# Shaping a nanobody against a YwqK family antitoxin

Our target was a YwqK family antitoxin, from a toxin-antitoxin system of Hahella sp. KA22. The site combined strands bearing charged and aromatic side chains, neighbouring loops and a largely hydrophobic helical patch.

Target sequence: MRKGSAMSQIDESLLEFNDDDLLVFEGKPYTGETFLNYAGGNIKRAMSYDNGLPSGCCKEWYESGQLKREWLAVRSQGASEEKQYYENGVTLSIRLTEHNIETSYEKYNESGELVEQRKLEANSPMAKVLERMRNVHA

Starting nanobody sequence: QVQLQESGGGLVQPGGSLRLSCAASGSLSRFNMMGWYRQAPGKQRELVAAIFSGGYIAYADSVKGRFTISRDNAKNTVYLQMNSLKPEDTAVYYCTANSMIDRRDYWGQGTQVTVSS

Predicted structure:
């Protein structure tokens, strides 16, 4: 649907990153969505930006068109989930974060069997930092 | 792609000091976390210190009070000041960073720290 602004989706290759790694359009940090295509024309990546930084729903695809990765881009707060997939659609991994600290991670083989698992250990240095972050933002 | 280059490792006597540096290929503002891990022979890689974009710092209990993590945004560099070094601190030290852009963890090549008795 082509409702809205022509600036709602811009080819990422037409934009630049400045010296601070901000995505810039016409001299200003970009707010909006971008896409990037494979050479063959299929979509490779769709990103959302706020003031030149990824912020919001982001996706990547295999050249076949199958979903490869999806994640919520956040700066330094909130819970976020990242999922990755094998090209056949089987889940490769699920990562959960809060305040950009990994709270859990699961990885699967192509048969769907769990082959790696991590959970944030209670009383670990990272868990203590997470608790401090929660208290400040509560 | 993010690249991290450590320097500052070496041989030091017990009680001595070293400062490790980790230069990033781009602005540190793109990272939600940067830090140092270490791995001694036969042991698992372990957290040493981490600094978050909001200024929060985590230290492993074994180094708290002796090591200080800091960063210099103008130089795109994170430092680990290691004081009162002990033979137990002998390890390869790795710089790491998590990019808020792509949510990936990046690692340096490592620098050897040896504390000889």
């Amino acid at each position: 649907m082509r409702k809205g602004s022509a600036m709602s989706q811009i080819d990422e290759s037409l934009l630049e990153f400045n010296d601070d790694d901000l995505l810039v359009f016409e001299g200003k940090p970009y707010t909006g969505e971008t896409f990037l295509n494979y050479a063959g024309g299929n979509i490779k990546r769709a990103m959302s930006y706020d003031n030149g930084l990824p912020s919001g729903c982001c996706k990547e695809w295999y050249e076949s068109g199958q979903l490869k990765r999806e994640w919520l881009a956040v700066r330094s707060q909130g819970a976020s989930e990242e999922k990755q997939y094998y090209e056949n659609g089987v889940t490769l991994s699920i990562r959960l974060t809060e305040h950009n600290i990994e709270t859990s991670y699961e990885k699967y083989n192509e048969s769907g069997e769990l082959v790696e698992q991590r959970k944030l250990e209670a009383n670990s240095p990272m868990a203590k930092v997470l608790e401090r972050m929660r208290n400040v933002h509560a | 792609q993010v690249q991290l280059q450590e320097s500052g490792g070496g041989l030091v006597q017990p009680g001595g000091s070293l400062r490790l540096s980790c230069a990033a290929s781009g602005s540190l503002s793109r990272f939600n976390m940067m830090g140092w891990y270490r791995q001694a022979p036969g042991k698992q890689r372990e957290l040493v210190a981490a600094i978050f974009s909001g200024g929060y710092i985590a230290y492993a209990d074994s180094v708290k009070g002796r090591f200080t993590i800091s960063r210099d945004n103008a130089k795109n560099t994170v430092y680990l000041q290691m004081n009162s070094l002990k033979p137990e601190d002998t390890a390869v030290y790795y710089c790491t960073a998590n990019s808020m852009i792509d949510r990936r963890d990046y690692w340096g090549q490592g620098t050897q720290v040896t504390v000889s008795s």

Every structure and outcome here came from computational prediction, and none from a laboratory measurement. Numbering runs sequentially along each chain, without an antibody scheme.

At the outset, the binder's CDR2 loop laid F52 and Y56 against the target's helical V129 and M133. In CDR1, R30 paired with target D21, while CDR3 reached target R69 and W71.

## 1. Position 57

We began with I to K at position 57, and the modelled interface deteriorated sharply. This CDR2 isoleucine had made a backbone hydrogen bond to target R132, but the variant could not be placed reliably. Lysine offers the same backbone, so its positive charge near that arginine may have been the trouble. The starting sequence remained the working design.

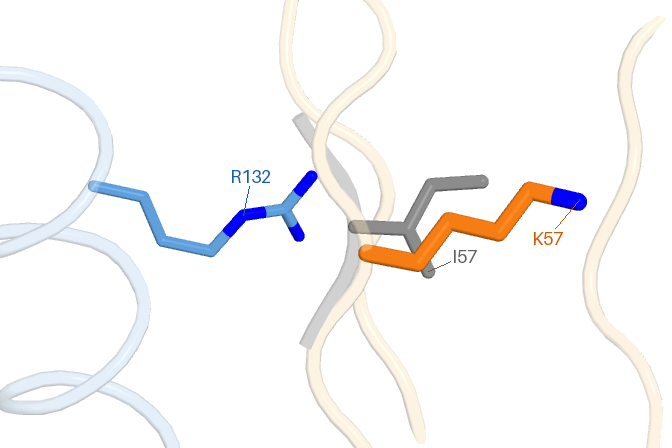
I to K at position 57 beside target R132, with the old side chain gray, the new one orange and the target blue. Each close-up shows one of several predicted models, with close polar atoms joined by dashes; the text counts only contacts that most of the models share.

## 2. Position 103

R to K at position 103, in CDR3, was predicted to be severely damaging and was dropped. Arginine had rested against target W71 and hydrogen-bonded to target T97. Lysine gave no dependable pose, suggesting that positive charge alone was not what this position needed.

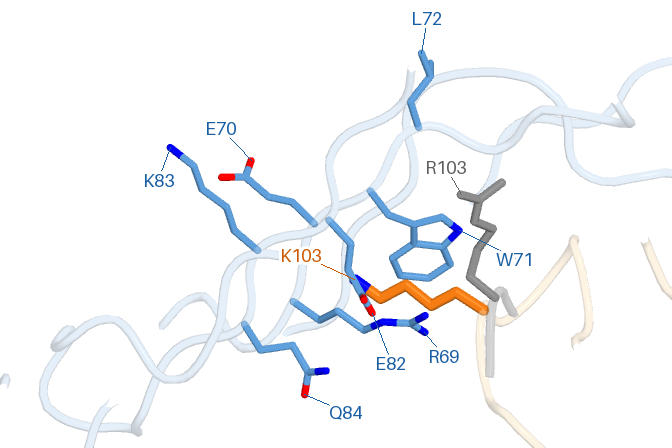
R to K at position 103, overlaid on the earlier pose near target R69, W71 and E82.

## 3. Position 32

With N to G at position 32, the modelled interface improved. The CDR1 asparagine had leaned on target N100, which glycine only grazed, and binder I57 lost its backbone hydrogen bond to target R132. These losses did not explain the gain, but G32 entered the working design.

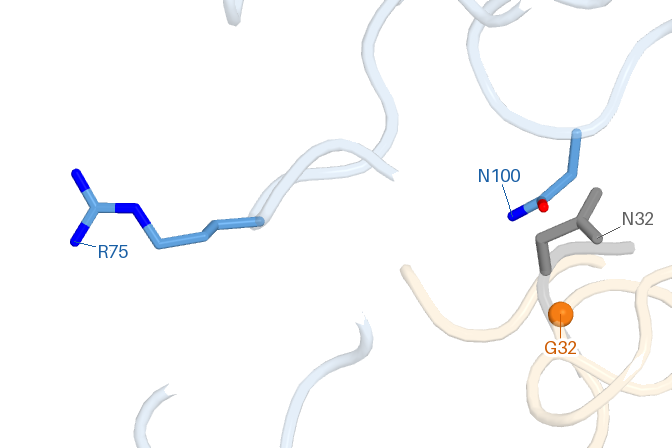
N to G at position 32, with target R75 and N100.

## 4. Position 102

Next came D to S at position 102, which was predicted to be damaging. Both residues made a backbone hydrogen bond to target R69, so the difference probably lay in the side chain, with a negative charge better suited to the target's nearby arginines. Aspartate stayed.

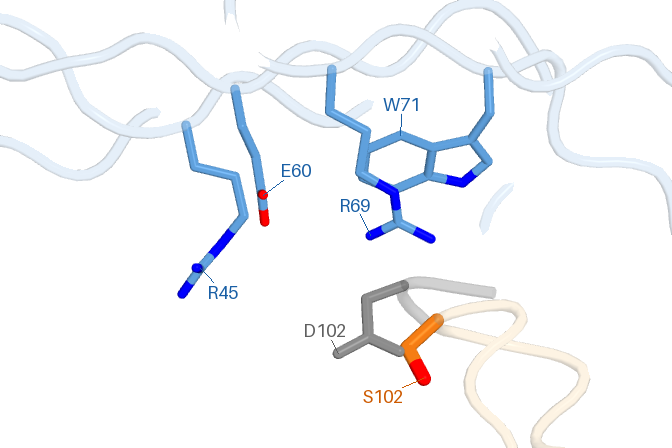
D to S at position 102, among target R45, E60, R69 and W71.

## 5. Positions 56 and 58

Pairing Y to Q at position 56 with A to L at position 58 made the modelled interface deteriorate greatly. Binder Y56 had covered target V129, R132 and M133, and A58 had sat against target P125. No trustworthy pose emerged. A polar glutamine on that greasy patch or a crowded leucine could have been responsible, and neither was kept.

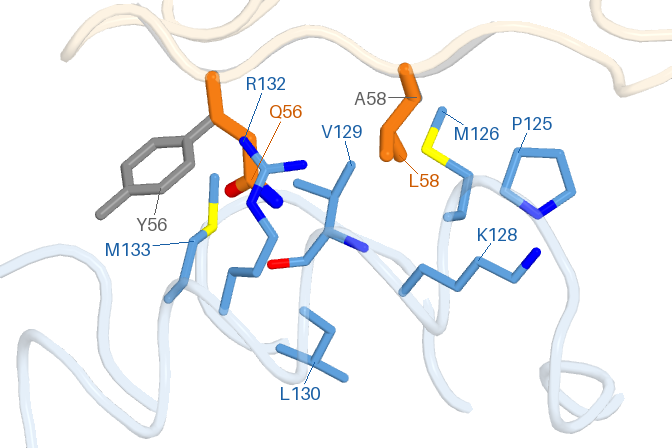
Y to Q at position 56 and A to L at position 58, overlaid on the earlier pose near target P125, V129, R132 and M133.

## 6. Positions 59, 102 and 103

Y to V at position 59, D to W at position 102 and R to E at position 103 were together predicted to be tolerated. Position 59 stayed marginal. Tryptophan added packing against target F17, M47 and P54, while glutamate stayed on target W71 and exchanged a hydrogen bond to target N100 for bonds to S80 and T97. Both retained their backbone bonds to target R69. New packing may have offset the loss of aspartate, but the working design stood.

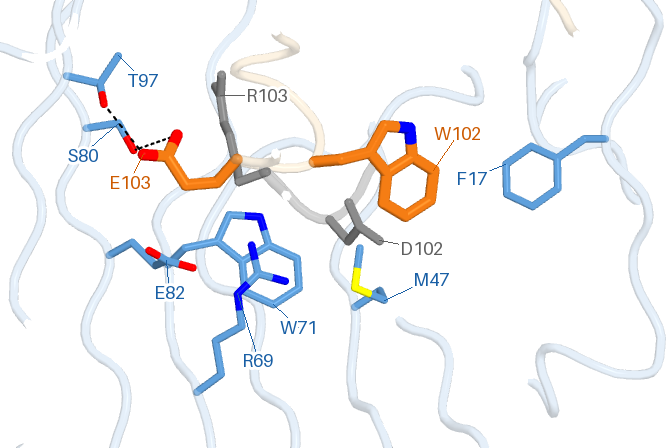
R to E at position 103 and D to W at position 102, with target F17, M47, R69, W71 and T97.

## 7. Positions 30, 32 and 100

This step combined R to E at position 30, G to H at position 32 and M to T at position 100, and was predicted to be highly damaging. The old residues had only brushed target D21, N100 and P54, respectively, and the variant's placement was uncertain. Repulsion between glutamate and target D21 was one possible cause. All were discarded.

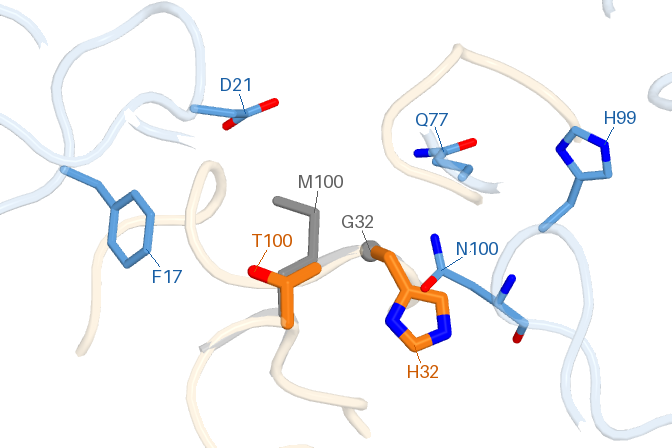
G to H at position 32 and M to T at position 100, overlaid on the earlier pose near target F17, D21 and N100.

## 8. Position 30

R to H at position 30 left the modelled interface about as good as before. Arginine scarcely reached target D21 in this working design, whereas histidine hydrogen-bonded to it and also lay against target F17. The closer contact brought no clear benefit, so arginine remained.

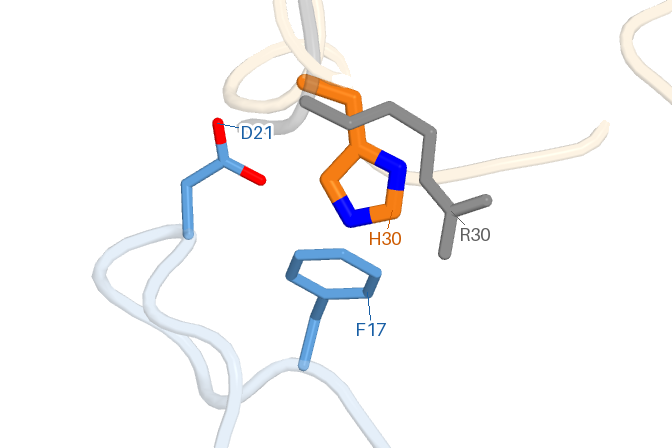
R to H at position 30, beside target F17 and D21.

## 9. Positions 32, 52 and 104

After G to N at position 32, F to L at position 52 and R to E at position 104, the modelled interface deteriorated badly, leaving no credible pose. Binder G32 had hardly engaged the target, but F52 had spanned target N100, I101, M126, V129 and M133, and binder R104 had formed a salt bridge with target E60. Losing the ring or reversing the charge could each have hurt. The set was rejected.

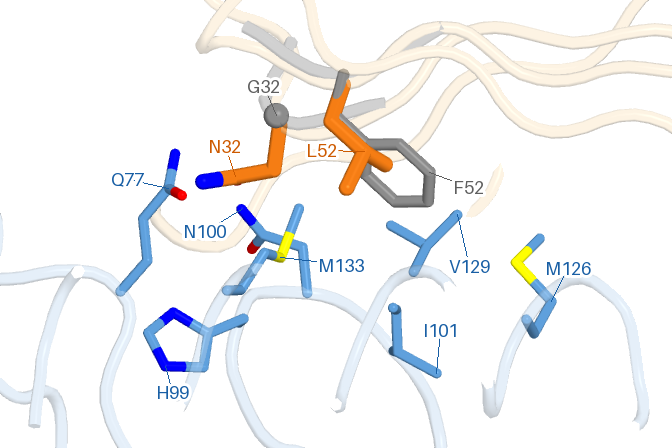
F to L at position 52 and G to N at position 32, overlaid on the earlier pose near target N100, I101, M126 and V129.

## 10. Positions 29 and 103

S to Y at position 29 with R to Q at position 103 was predicted to be advantageous, and both were carried forward. Position 29 merely shifted a glancing contact from target D21 to F17. Glutamine kept the backbone bond to target R69, gave up the bond to target N100 and packed against target A73 instead of W71. Binder I101 also gained contact with target L23. CDR3 may have settled more comfortably, though neither edit was tested alone.

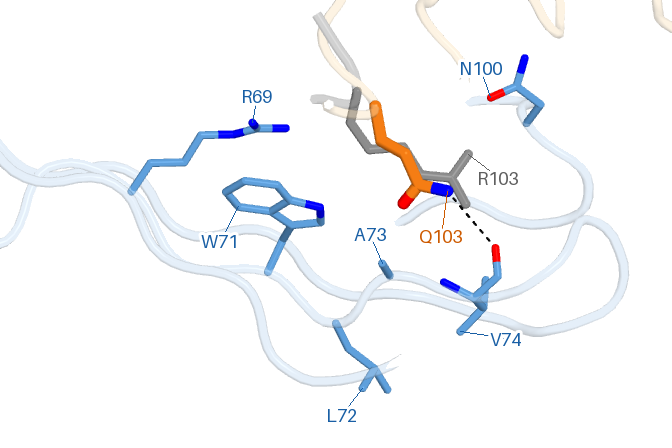
R to Q at position 103, with target R69, W71, A73 and N100.

## 11. Position 32

With G to N at position 32, the modelled interface improved, and asparagine rejoined the working design. It restored packing against target N100, while binder M100 gained target F17 and D21, and binder Q103 gained target P54. The opposite edit had been favored in step 3, so the preference here apparently depended on the intervening edits at positions 29 and 103.

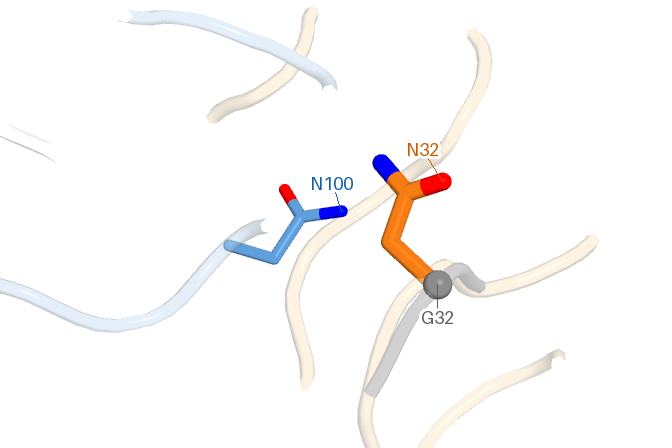
G to N at position 32, beside target N100.

## 12. Positions 32, 56 and 98

N to E at position 32, Y to R at position 56 and N to Y at position 98 were predicted to be very damaging and were abandoned. Binder N32 had rested on target N100, which binder N98 only skimmed, and Y56 had covered the helical patch. Arginine might have been repelled by target R132, but without a reliable pose the cause stayed open.

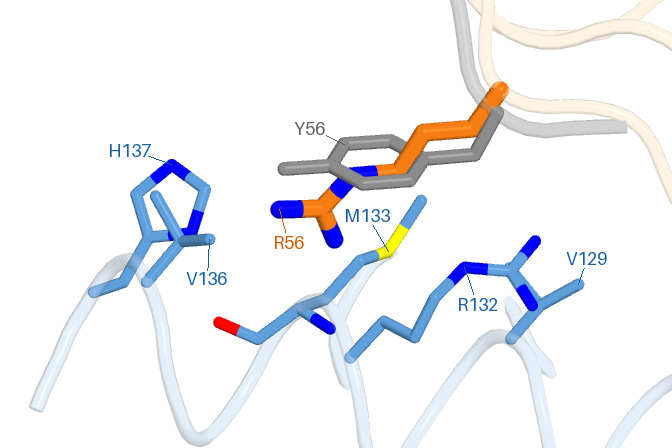
Y to R at position 56, overlaid on the earlier pose near target V129, R132 and M133.

## 13. Position 100

On changing M to R at position 100, the modelled interface deteriorated. Arginine still lay against target F17, but replaced packing on target D21 with a hydrogen bond to its backbone. That bond perhaps failed to repay the cost of partly burying a charge. Methionine was retained.

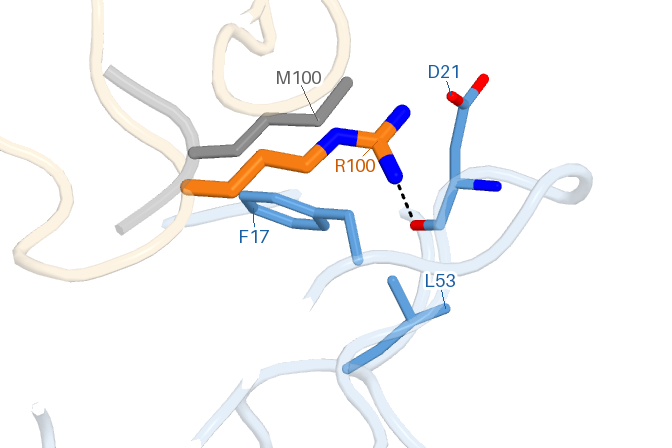
M to R at position 100, with target F17, D21 and L53.

## 14. Positions 28, 30 and 59

L to Y at position 28, R to G at position 30 and Y to F at position 59 were predicted to be damaging. The new tyrosine gained packing on target F17, but glycine surrendered the packing and the salt bridge to target D21 that arginine by then made. Position 59 drifted out of contact, and binder I57 lost its re-formed bond to target R132. The missing arginine seemed the likeliest cause, and none of these edits was kept.

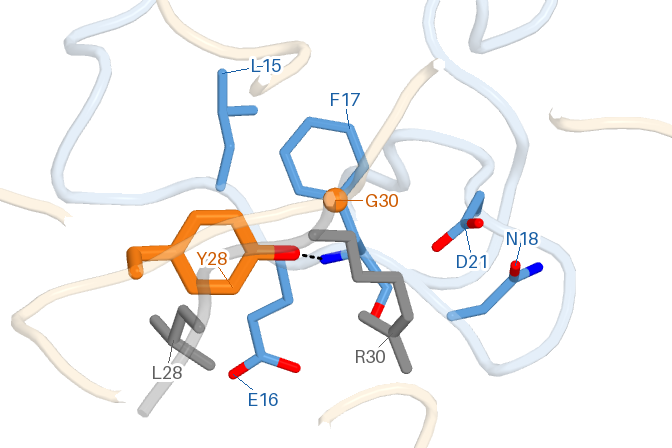
R to G at position 30 and L to Y at position 28, with target E16, F17, N18 and D21.

## 15. Positions 29, 56 and 101

With Y to V at position 29, Y to I at position 56 and I to L at position 101, the modelled interface improved. Valine made no lasting contact, isoleucine preserved tyrosine's helical contacts, and position 101 moved from target F17 to E12 and L23. Binder L28 now met target E16 and F17, and framework L47 met target P125. Binder I57 lost its bond to target R132, while binder R104 escaped the like charge of target K68. Redistributed packing plausibly helped, and all three edits joined the working design.

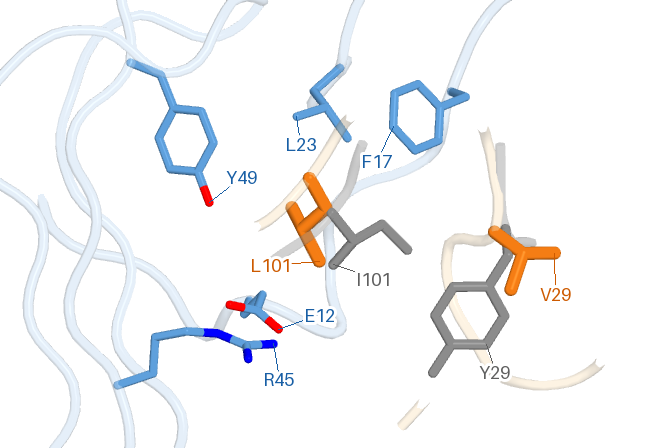
I to L at position 101 and Y to V at position 29, with target E12, F17 and L23.

## 16. Position 30

R to Y at position 30 was predicted to be strongly damaging and was set aside. Tyrosine still lay against target F17 and D21 and hydrogen-bonded to the target backbone, but could not make the salt bridge. Binder I56 and L101 also lost target R132 and L23, respectively. The charge probably mattered more than in step 8, when arginine had not been paired with D21.

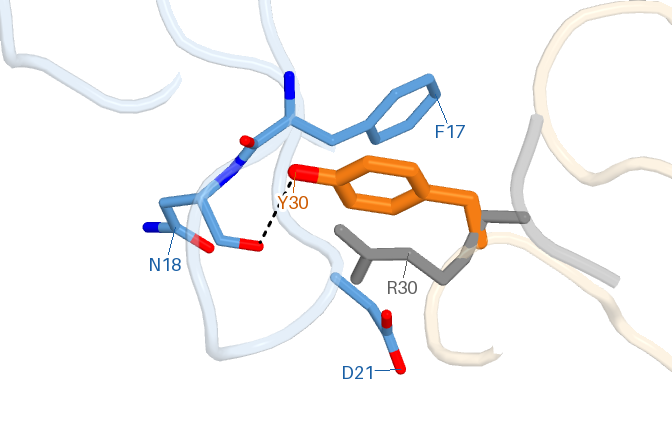
R to Y at position 30, beside target F17, N18 and D21.

## 17. Position 101

L to F at position 101 was predicted to be tolerated, with no clear gain. The ring kept target E12 and L23 and added F17, M47 and Y49, but binder D102 lost a salt bridge with target R45. These effects may have cancelled, and leucine stayed.

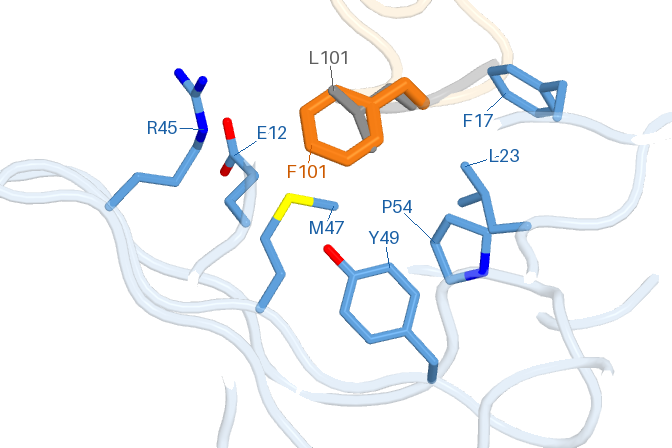
L to F at position 101, among target E12, F17, L23, M47 and Y49.

## 18. Positions 101, 104 and 105

When L to F at position 101 came with R to P at position 104 and D to N at position 105, the modelled interface deteriorated steeply. Phenylalanine again found hydrophobic partners, but binder positions 102, 104 and 105 lost their salt bridges to target R45, E60 and R95. Binder Q103 lost its backbone bond to target R69, perhaps because proline constrained the loop. Since phenylalanine alone had been tolerated, suspicion fell on the other edits. The working design was unchanged.

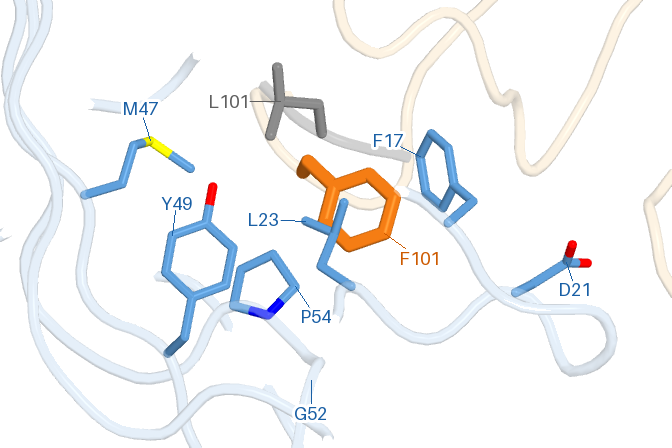
L to F at position 101, with target F17, L23, M47, Y49 and P54.

## What the predictions favored

The best design came from step 15, with a confidently modelled interface far better than the starting one. Its net edits were S to V at position 29, Y to I at position 56, I to L at position 101 and R to Q at position 103.

Final sequence: QVQLQESGGGLVQPGGSLRLSCAASGSLVRFNMMGWYRQAPGKQRELVAAIFSGGIIAYADSVKGRFTISRDNAKNTVYLQMNSLKPEDTAVYYCTANSMLDQRDYWGQGTQVTVSS

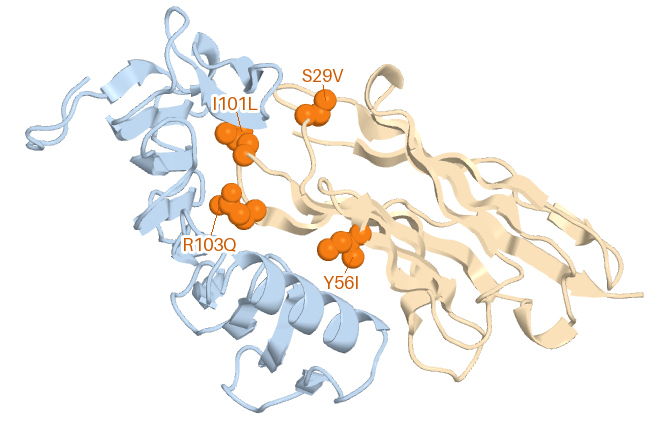
The whole final complex, with the target pale blue, the binder pale orange and side chains that differ from the start as orange spheres.

Against the target's helical patch, the predictions favored hydrophobic binder residues: F52, isoleucine or tyrosine at 56, a small A58 and framework L47. Around target F17, D21 and L23, they favored nonpolar side chains at binder positions 28, 100 and 101, with R30 supplying a salt bridge. Along the target's charged strands, they favored binder D102, R104 and D105 opposite complementary charges, with backbone bonds from positions 102 and 103 to target R69. Binder N32 suited target N100, though only in the right context.

The predictions argued against lysine at binder position 57 or 103, arginine at 100, serine at 102 and replacing a salt-bridged R30. Less certainly, since those edits came in groups, they disfavored glutamine or arginine at 56 and glutamate or proline at 104. Overall, they favored added packing when the salt bridges survived it.